The binder covers a largely aromatic surface on an Ig-like domain-containing protein from Rhodobacterales. A target helix presents phenylalanine, tyrosine and glutamine side chains, flanked by a loop tryptophan and a C-terminal tail that ends in proline and phenylalanine.

Target sequence: MKPRIYGMVLVAGLAAIQPVLAQAFTSRSGVRVNPVNAAVFEVVPRSGGGGDLYWCGAADYAQRALKASWQARVYVARAMGPSETMNKRSAVQFTLDPQAAGITPTESSLSINSMKVGESMTVQQGFYYCQKQVPF

Starting minibinder, 92 residues: SKSKRERLKEAEKNLKELIALAALESGDAEIFLEEMRLIMEIHKNLKKVKTKKAKEMIKKLKSASYKIRDGEYKKMKEILEDILKIAEEEIA

Folding the sequences together gives this model.
């Protein structure tokens, strides 16, 4: 229970209060997104996929689950590697707070497939890649 | 199968709707999704027209989509109005 300043018992049911918890988040692109710790979450595609799936998943989670603004930046916290939250071979980890995640922001690459630690885009920019039929 | 003129008229209709949404300058996710849907529909129709002017409109439409991505709604609207003018001239 993260909210330690309140004297209320928050064990009650499905109250929107919890479940920060282990509930799986499925993005608009159909990928799973899971918290890794208080600052870091990971995007876990069902099978392969490019940077569009990762950025879309990260932006959607940031907006809908974490209530981030369109202008908030989502940073790569860990490059591609095995998932820490699921039995999957590929995941990329992200943060909204690079200092809390212990990473140094870097300049964004021209390629959305780069996935190097410290690269970032805004929630709005990542959400653009949720369109499966971007025409160009 | 639709004629080239019919596709230009459908694209014109969708362009007018898209310009109206762009004028809201909204960061709302549902408006963003509708803007992207309209862009995809305009592209679908223009792609089948295959004229030099249609290819020009597609090139400008690509630029407009990057303005949506980056939240540059005023510039997006200006580009879309240019596209609409070209479409209206080709229909006439």
């Amino acid at each position: 229970m993260k909210p330690r300043i309140y004297g209320m018992v928050l064990v009650a049911g499905l109250a929107a209060i919890q479940p920060v918890l282990a509930q799986a988040f499925t993005s608009r692109s159909g990928v799973r997104v899971n918290p890794v710790n208080a600052a870091v979450f990971e995007v876990v595609p069902r099978s392969g996929g490019g940077g569009d799936l990762y950025w879309c998943g990260a932006a959607d989670y940031a907006q809908r689950a974490l209530k981030a603004s369109w202008q908030a930046r989502v940073y790569v916290a860990r490059a591609m590697g095995p998932s820490e939250t699921m039995n999957k071979r590929s995941a990329v980890q992200f943060t909204l707070d690079p200092q809390a995640a212990g990473i140094t922001p870097t300049e964004s690459s021209l390629s959305i497939n780069s996935m190097k630690v410290g690269e970032s885009m805004t929630v709005q920019q990542g959400f653009y890649y949720c369109q499966k039929q971007v025409p160009f | 199968s639709k004629s080239k003129r019919e596709r230009l008229k459908e694209a014109e209709k969708n362009l007018k709707e898209l310009i109206a949404l762009a004028a809201l300058e909204s960061g709302d996710a549902e408006i963003f999704l509708e803007e992207m849907r309209l862009i995809m529909e305009i592209h679908k129709n223009l792609k089948k027209v295959k004229t030099k002017k249609a290819k020009e409109m597609i090139k400008k439409l690509k630029s407009a989509s990057y303005k949506i991505r980056d939240g540059e709604y005023k510039k997006m609207k200006e580009i879309l109005e240019d596209i609409l003018k070209i479409a209206e001239e080709e229909i006439a």

Helices 2 and 3 of the binder supply most of the interface, meeting the target's Trp70, the helical stretch from Gln124 to Tyr129, and the tail out to Phe136. All structures and effects on binding described here are computed, not measured. Each variant is made from, and compared with, the best design so far, called the reference.

## Variant 1: M40V

In binder helix 2, M40V replaces a methionine that rests against the target's Gln133. The variant underperforms in silico. It has no reliable predicted pose, but valine may simply be too short to reach the tail.

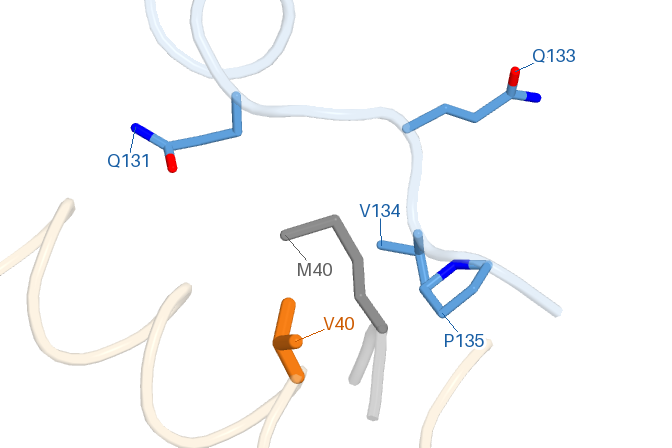
M40V near target Gln133 and Pro135, with the old side chain gray, the new one orange and target residues blue. Dashes in these pictures mark polar contacts in a single prediction; only those that persist from model to model count as bonds in the text.

## Variant 2: A29D

A29D puts a carboxylate on helix 2 where alanine touches the target's Trp70. This design ranks lower than the reference. Its placement is uncertain, though a short, charged side chain would plausibly lose water beside the indole ring with little in return.

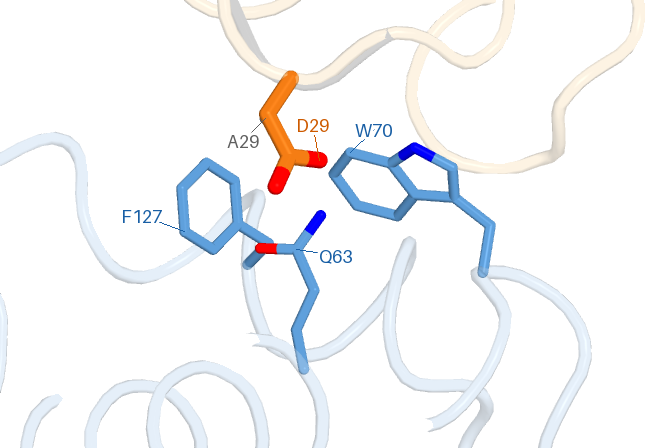
A29D overlaid on the reference pose, beside target Gln63, Trp70 and Phe127.

## Variant 3: F32W

The binder's Phe32, on helix 2, sits among target Trp70, Gln124, Phe127 and Tyr128, and F32W enlarges its ring. The ranking falls. No dependable geometry emerges, but so enclosed a site probably lacks room for tryptophan.

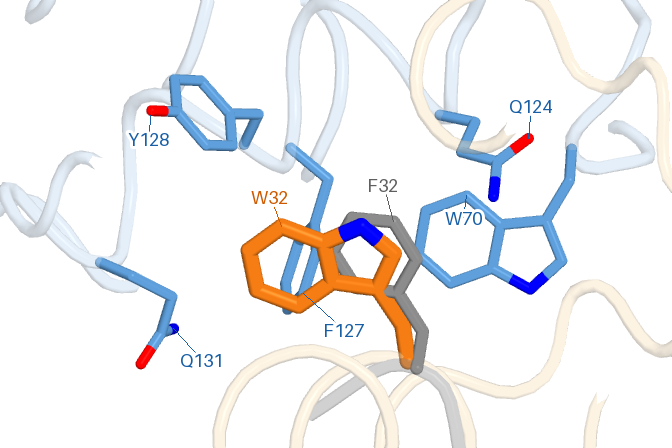
F32W among target Trp70, Gln124, Phe127 and Tyr128.

## Variant 4: A29L+H43Y

A29L+H43Y alters two distant points on helix 2: the alanine against target Trp70 and the histidine against target Pro135 and Phe136. Together they underperform in silico. The complex is not confidently modelled, and either larger side chain could be responsible.

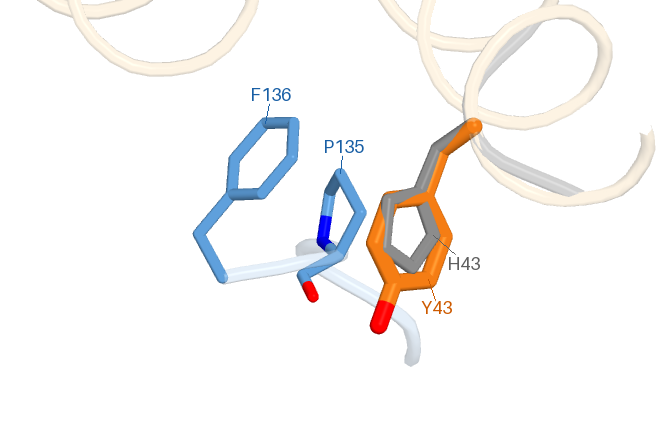
H43Y overlaid on the reference pose, beside target Pro135 and Phe136.

## Variant 5: I39V

I39V trims one carbon from a helix 2 isoleucine that only grazes the target's Phe136. The variant ranks lower and yields no trustworthy pose. So marginal a contact does not explain the loss.

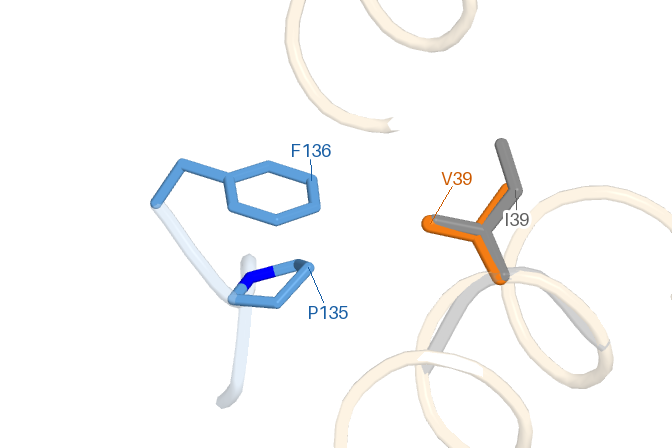
I39V in the reference pose, near target Pro135 and Phe136.

## Variant 6: S65D+Y73F

S65D+Y73F removes two binder hydroxyls. Ser65 in helix 3 hydrogen-bonds to target Tyr128 and lies against both it and Phe136, while Tyr73 in helix 4 hydrogen-bonds to target Gln124. In silico, the pair underperforms. With the binding mode unresolved, a buried charge and a lost hydrogen bond are both possible causes.

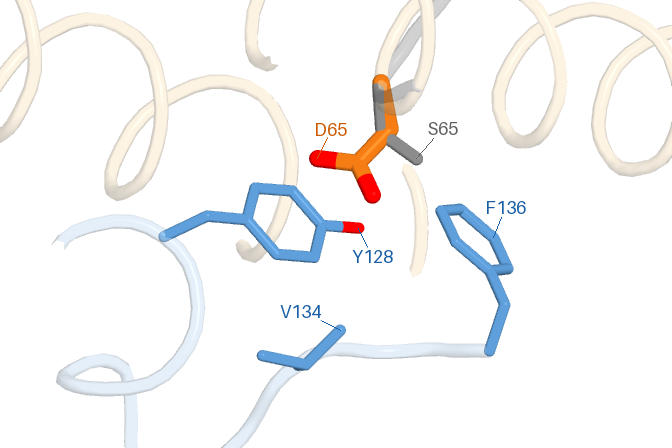
S65D in the reference pose, near target Tyr128 and Phe136.

## Variant 7: L33S

L33S substitutes a small polar residue for the helix 2 leucine that leans on the target's Phe127. The result ranks below the reference. New contacts cannot be assigned with confidence, but serine would likely cover less of the ring.

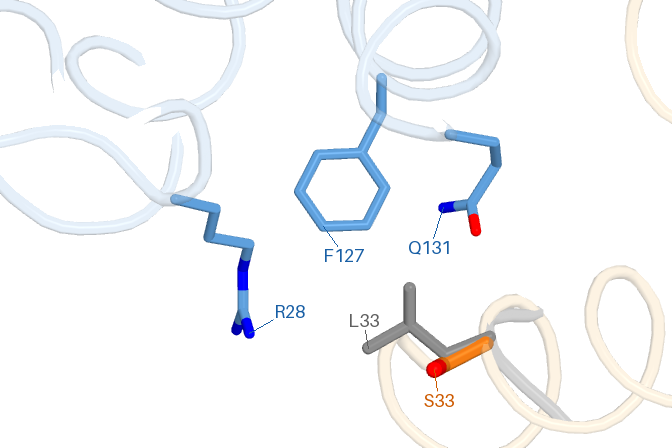
L33S overlaid on the reference pose, beside target Arg28, Phe127 and Gln131.

## Variant 8: L33N

L33N exchanges the same leucine, against target Phe127, for an amide of similar size. It also underperforms in silico, again without a settled pose. Taken with serine, this suggests that the position needs nonpolar character as well as bulk.

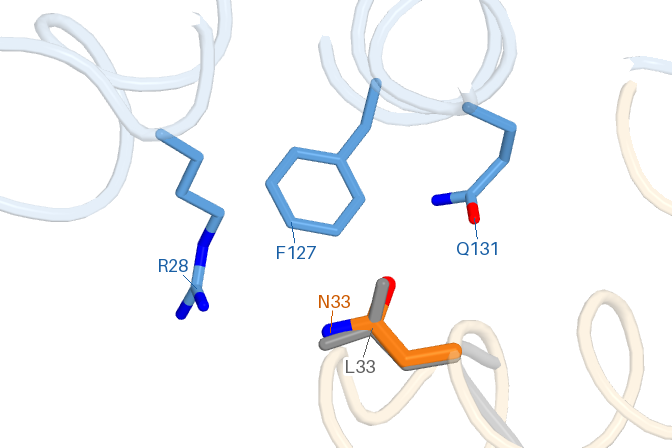
L33N in the reference pose, beside target Arg28, Phe127 and Gln131.

## Variant 9: G27D+Y66E

G27D+Y66E introduces two acids. The binder's loop residue Gly27 makes a backbone hydrogen bond to target Trp70, and Tyr66 in helix 3 brushes target Tyr128. The combination ranks lower, and its docking is unclear. The loop may need glycine's conformational freedom, although the two changes cannot be separated.

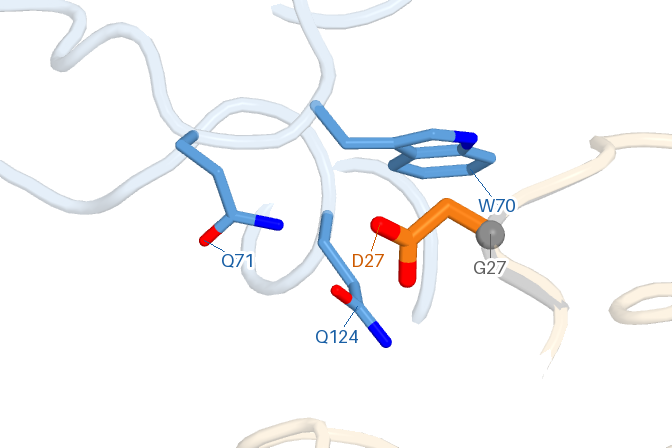
G27D in the reference pose, near target Trp70, Gln71 and Gln124.

## Variant 10: S65I

S65I places a branched hydrocarbon on helix 3, where serine hydrogen-bonds to target Tyr128 and touches Phe136. The reference outperforms it in silico. Although no firm pose is available, isoleucine cannot keep a side-chain hydrogen bond and may crowd the two rings.

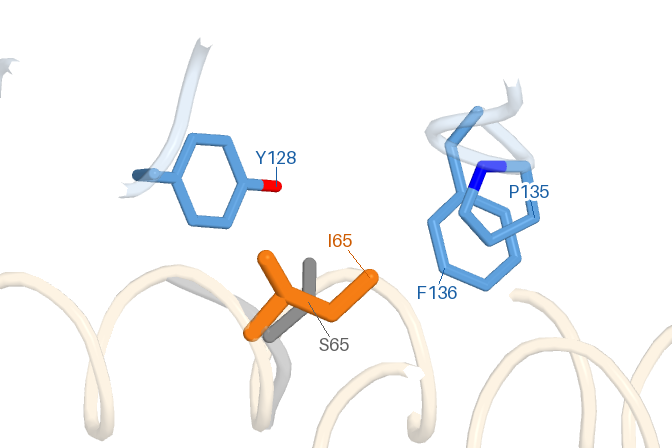
S65I overlaid on the reference pose, near target Tyr128 and Phe136.

## Variant 11: G27D+L33E

G27D+L33E replaces both the loop glycine bonded to target Trp70 and the helix 2 leucine on target Phe127. This variant ranks lower, so the starting design remains the reference. Its contacts are uncertain. Glutamate would fit the pattern of polar residues faring poorly at position 33, but the loop change may also contribute.

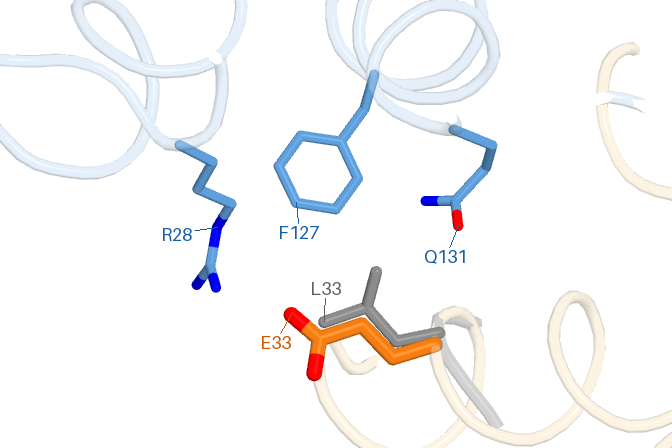
L33E in the reference pose, near target Arg28, Phe127 and Gln131.

## Variant 12: M36I+I68L

M36I+I68L makes a hydrophobic exchange on each main binding helix. Met36 in helix 2 lies against target Tyr128 and Gln131, and Ile68 in helix 3 makes a backbone hydrogen bond to target Gln124. The variant ranks far higher, and both changes enter the reference.

Ile36 and Leu68 keep the same partners, so the contacts alone do not account for the gain. A less flexible side chain at 36 or leucine's greater helix propensity at 68 might help, but neither change is tested alone.

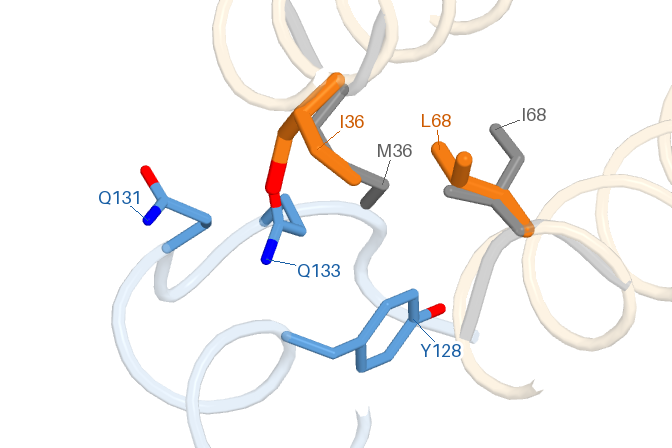
M36I+I68L with target Tyr128, Gln131 and Gln133.

## Variant 13: I39W

I39W installs an indole on helix 2, where isoleucine scarcely reaches the target's Phe136. It underperforms by a wide margin in silico, and the binder cannot be placed reliably. Since valine also ranks lower, this position may need a side chain close to isoleucine in size.

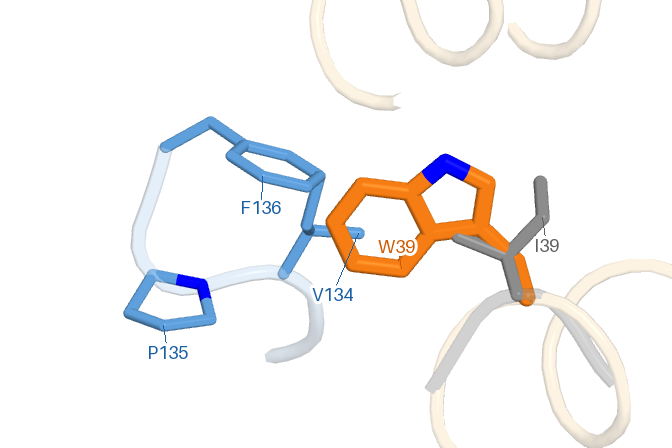
I39W in the reference pose, beside target Val134, Pro135 and Phe136.

## Variant 14: A29Q

A29Q extends the helix 2 alanine beside target Trp70 into a neutral amide. The change outperforms the reference in silico and is carried forward. Gln29 retains the Trp70 contact, adds one with target Phe127 and hydrogen-bonds to target Gln63. Longer than aspartate and uncharged, glutamine seems able to lie along the rings while reaching a polar partner.

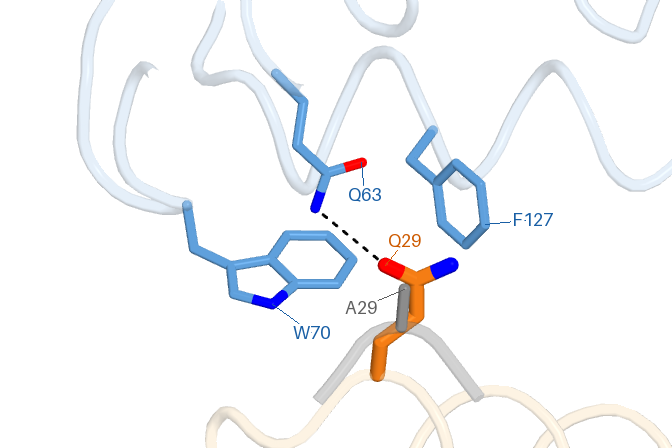
A29Q with target Gln63, Trp70 and Phe127.

## Variant 15: R69F+G71A

R69F+G71A changes helix 3 and the following loop. The binder's Arg69 lies across target Gln125, Tyr128 and Tyr129, hydrogen-bonding to the last, while its Gly71 skims target Gln124. The design ranks far lower, with no credible pose. Phenylalanine cannot supply arginine's hydrogen bond and alanine may strain the loop, so either could be at fault.

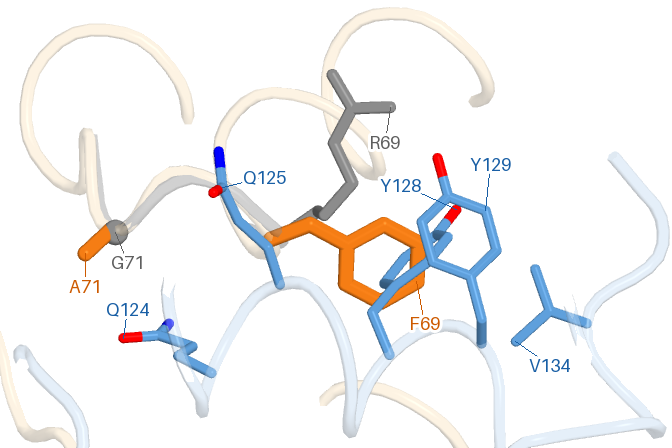
R69F+G71A in the reference pose, near target Gln124, Gln125, Tyr128 and Tyr129.

## Variant 16: I36R

In the current reference, Ile36 on helix 2 contacts target Tyr128, Gln131 and Val134. I36R makes this side chain long and charged, and the variant underperforms heavily in silico. Arg36 instead touches target Pro135 and hydrogen-bonds to the backbone of Gln133, while the binder's Ser65 loses its packing against Tyr128. The new bond apparently cannot repay the loss of close packing around that tyrosine.

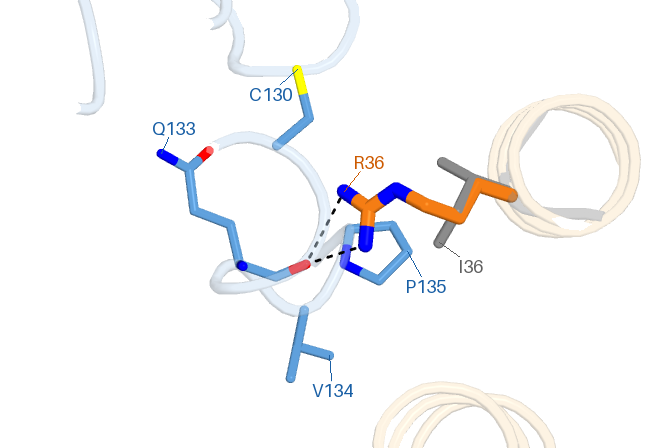
I36R near target Gln133, Val134 and Pro135, with the previous binder laid onto the new pose.

## Variant 17: M40H

M40H brings an imidazole to helix 2, where methionine meets the target's Gln133. Ranking higher, this variant becomes the reference. His40 still lies against Gln133 and now hydrogen-bonds to its backbone, and the binder's Ile39 gains contact with target Pro135. Histidine probably steadies the tail through a combination of reach and polarity that valine lacks.

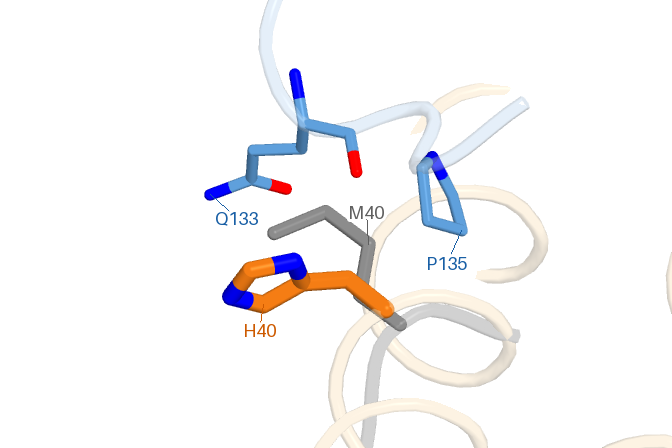
M40H beside target Gln133 and Pro135.

## Variant 18: Q29F

Q29F puts an aromatic ring in place of the helix 2 glutamine that bonds to target Gln63 and touches Trp70 and Phe127. It ranks lower, and glutamine stays. Phe29 keeps both ring contacts and reaches target Arg28, but the hydrogen bond is gone. That bond appears to be worth more than the added packing.

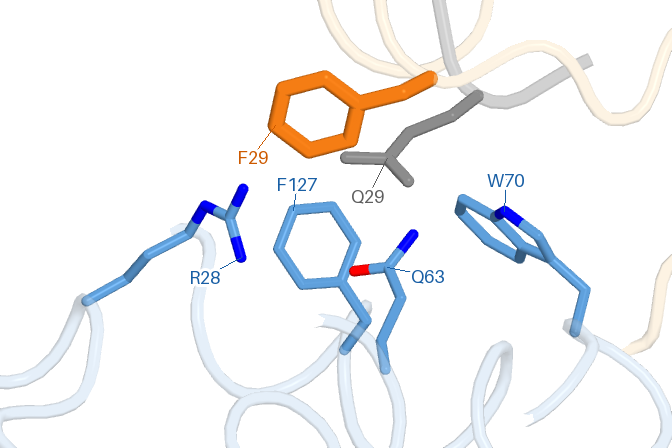
Q29F among target Arg28, Gln63, Trp70 and Phe127.

## The resulting interface

The best design is variant 17, which carries A29Q+M36I+M40H+I68L. It ranks far higher than the starting design, and its interface is confidently predicted.

Final sequence: SKSKRERLKEAEKNLKELIALAALESGDQEIFLEEIRLIHEIHKNLKKVKTKKAKEMIKKLKSASYKLRDGEYKKMKEILEDILKIAEEEIA

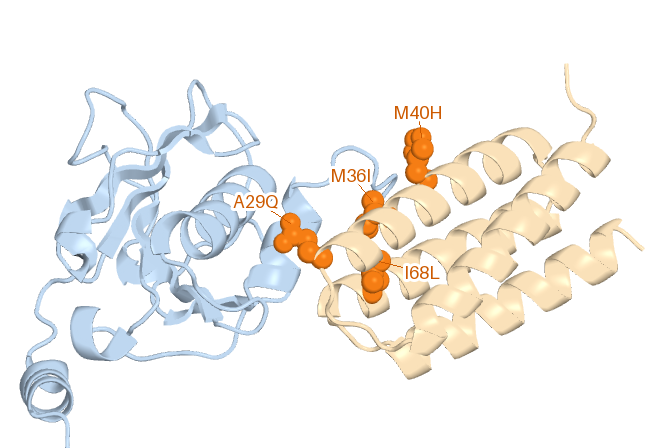
The final complex, with the target pale blue, the binder pale orange and side chains that differ from the start as orange spheres.

Against this target, the predictions favor a closely fitted nonpolar centre on binder helix 2: Phe32 among the target's Trp70, Phe127 and Tyr128, Leu33 on Phe127, and Ile36 on Tyr128, the last introduced together with Leu68. Along the target's tail, they favor the binder's medium-sized Ile39, with His43, Leu61 and Lys62 also covering the terminal residues.

Around this centre, the preferred side chains both pack and hydrogen-bond: binder Gln29 bonds to target Gln63, His40 to the Gln133 backbone, Ser65 to Tyr128 and Arg69 to Tyr129. The binder's Gly27, Asp70 and Tyr73 add further modelled hydrogen bonds, though none is changed alone. The rankings argue against polar residues at binder position 33, aspartate at 29, arginine at 36, valine at 39 or 40, and extra bulk at 32, 39 or 65.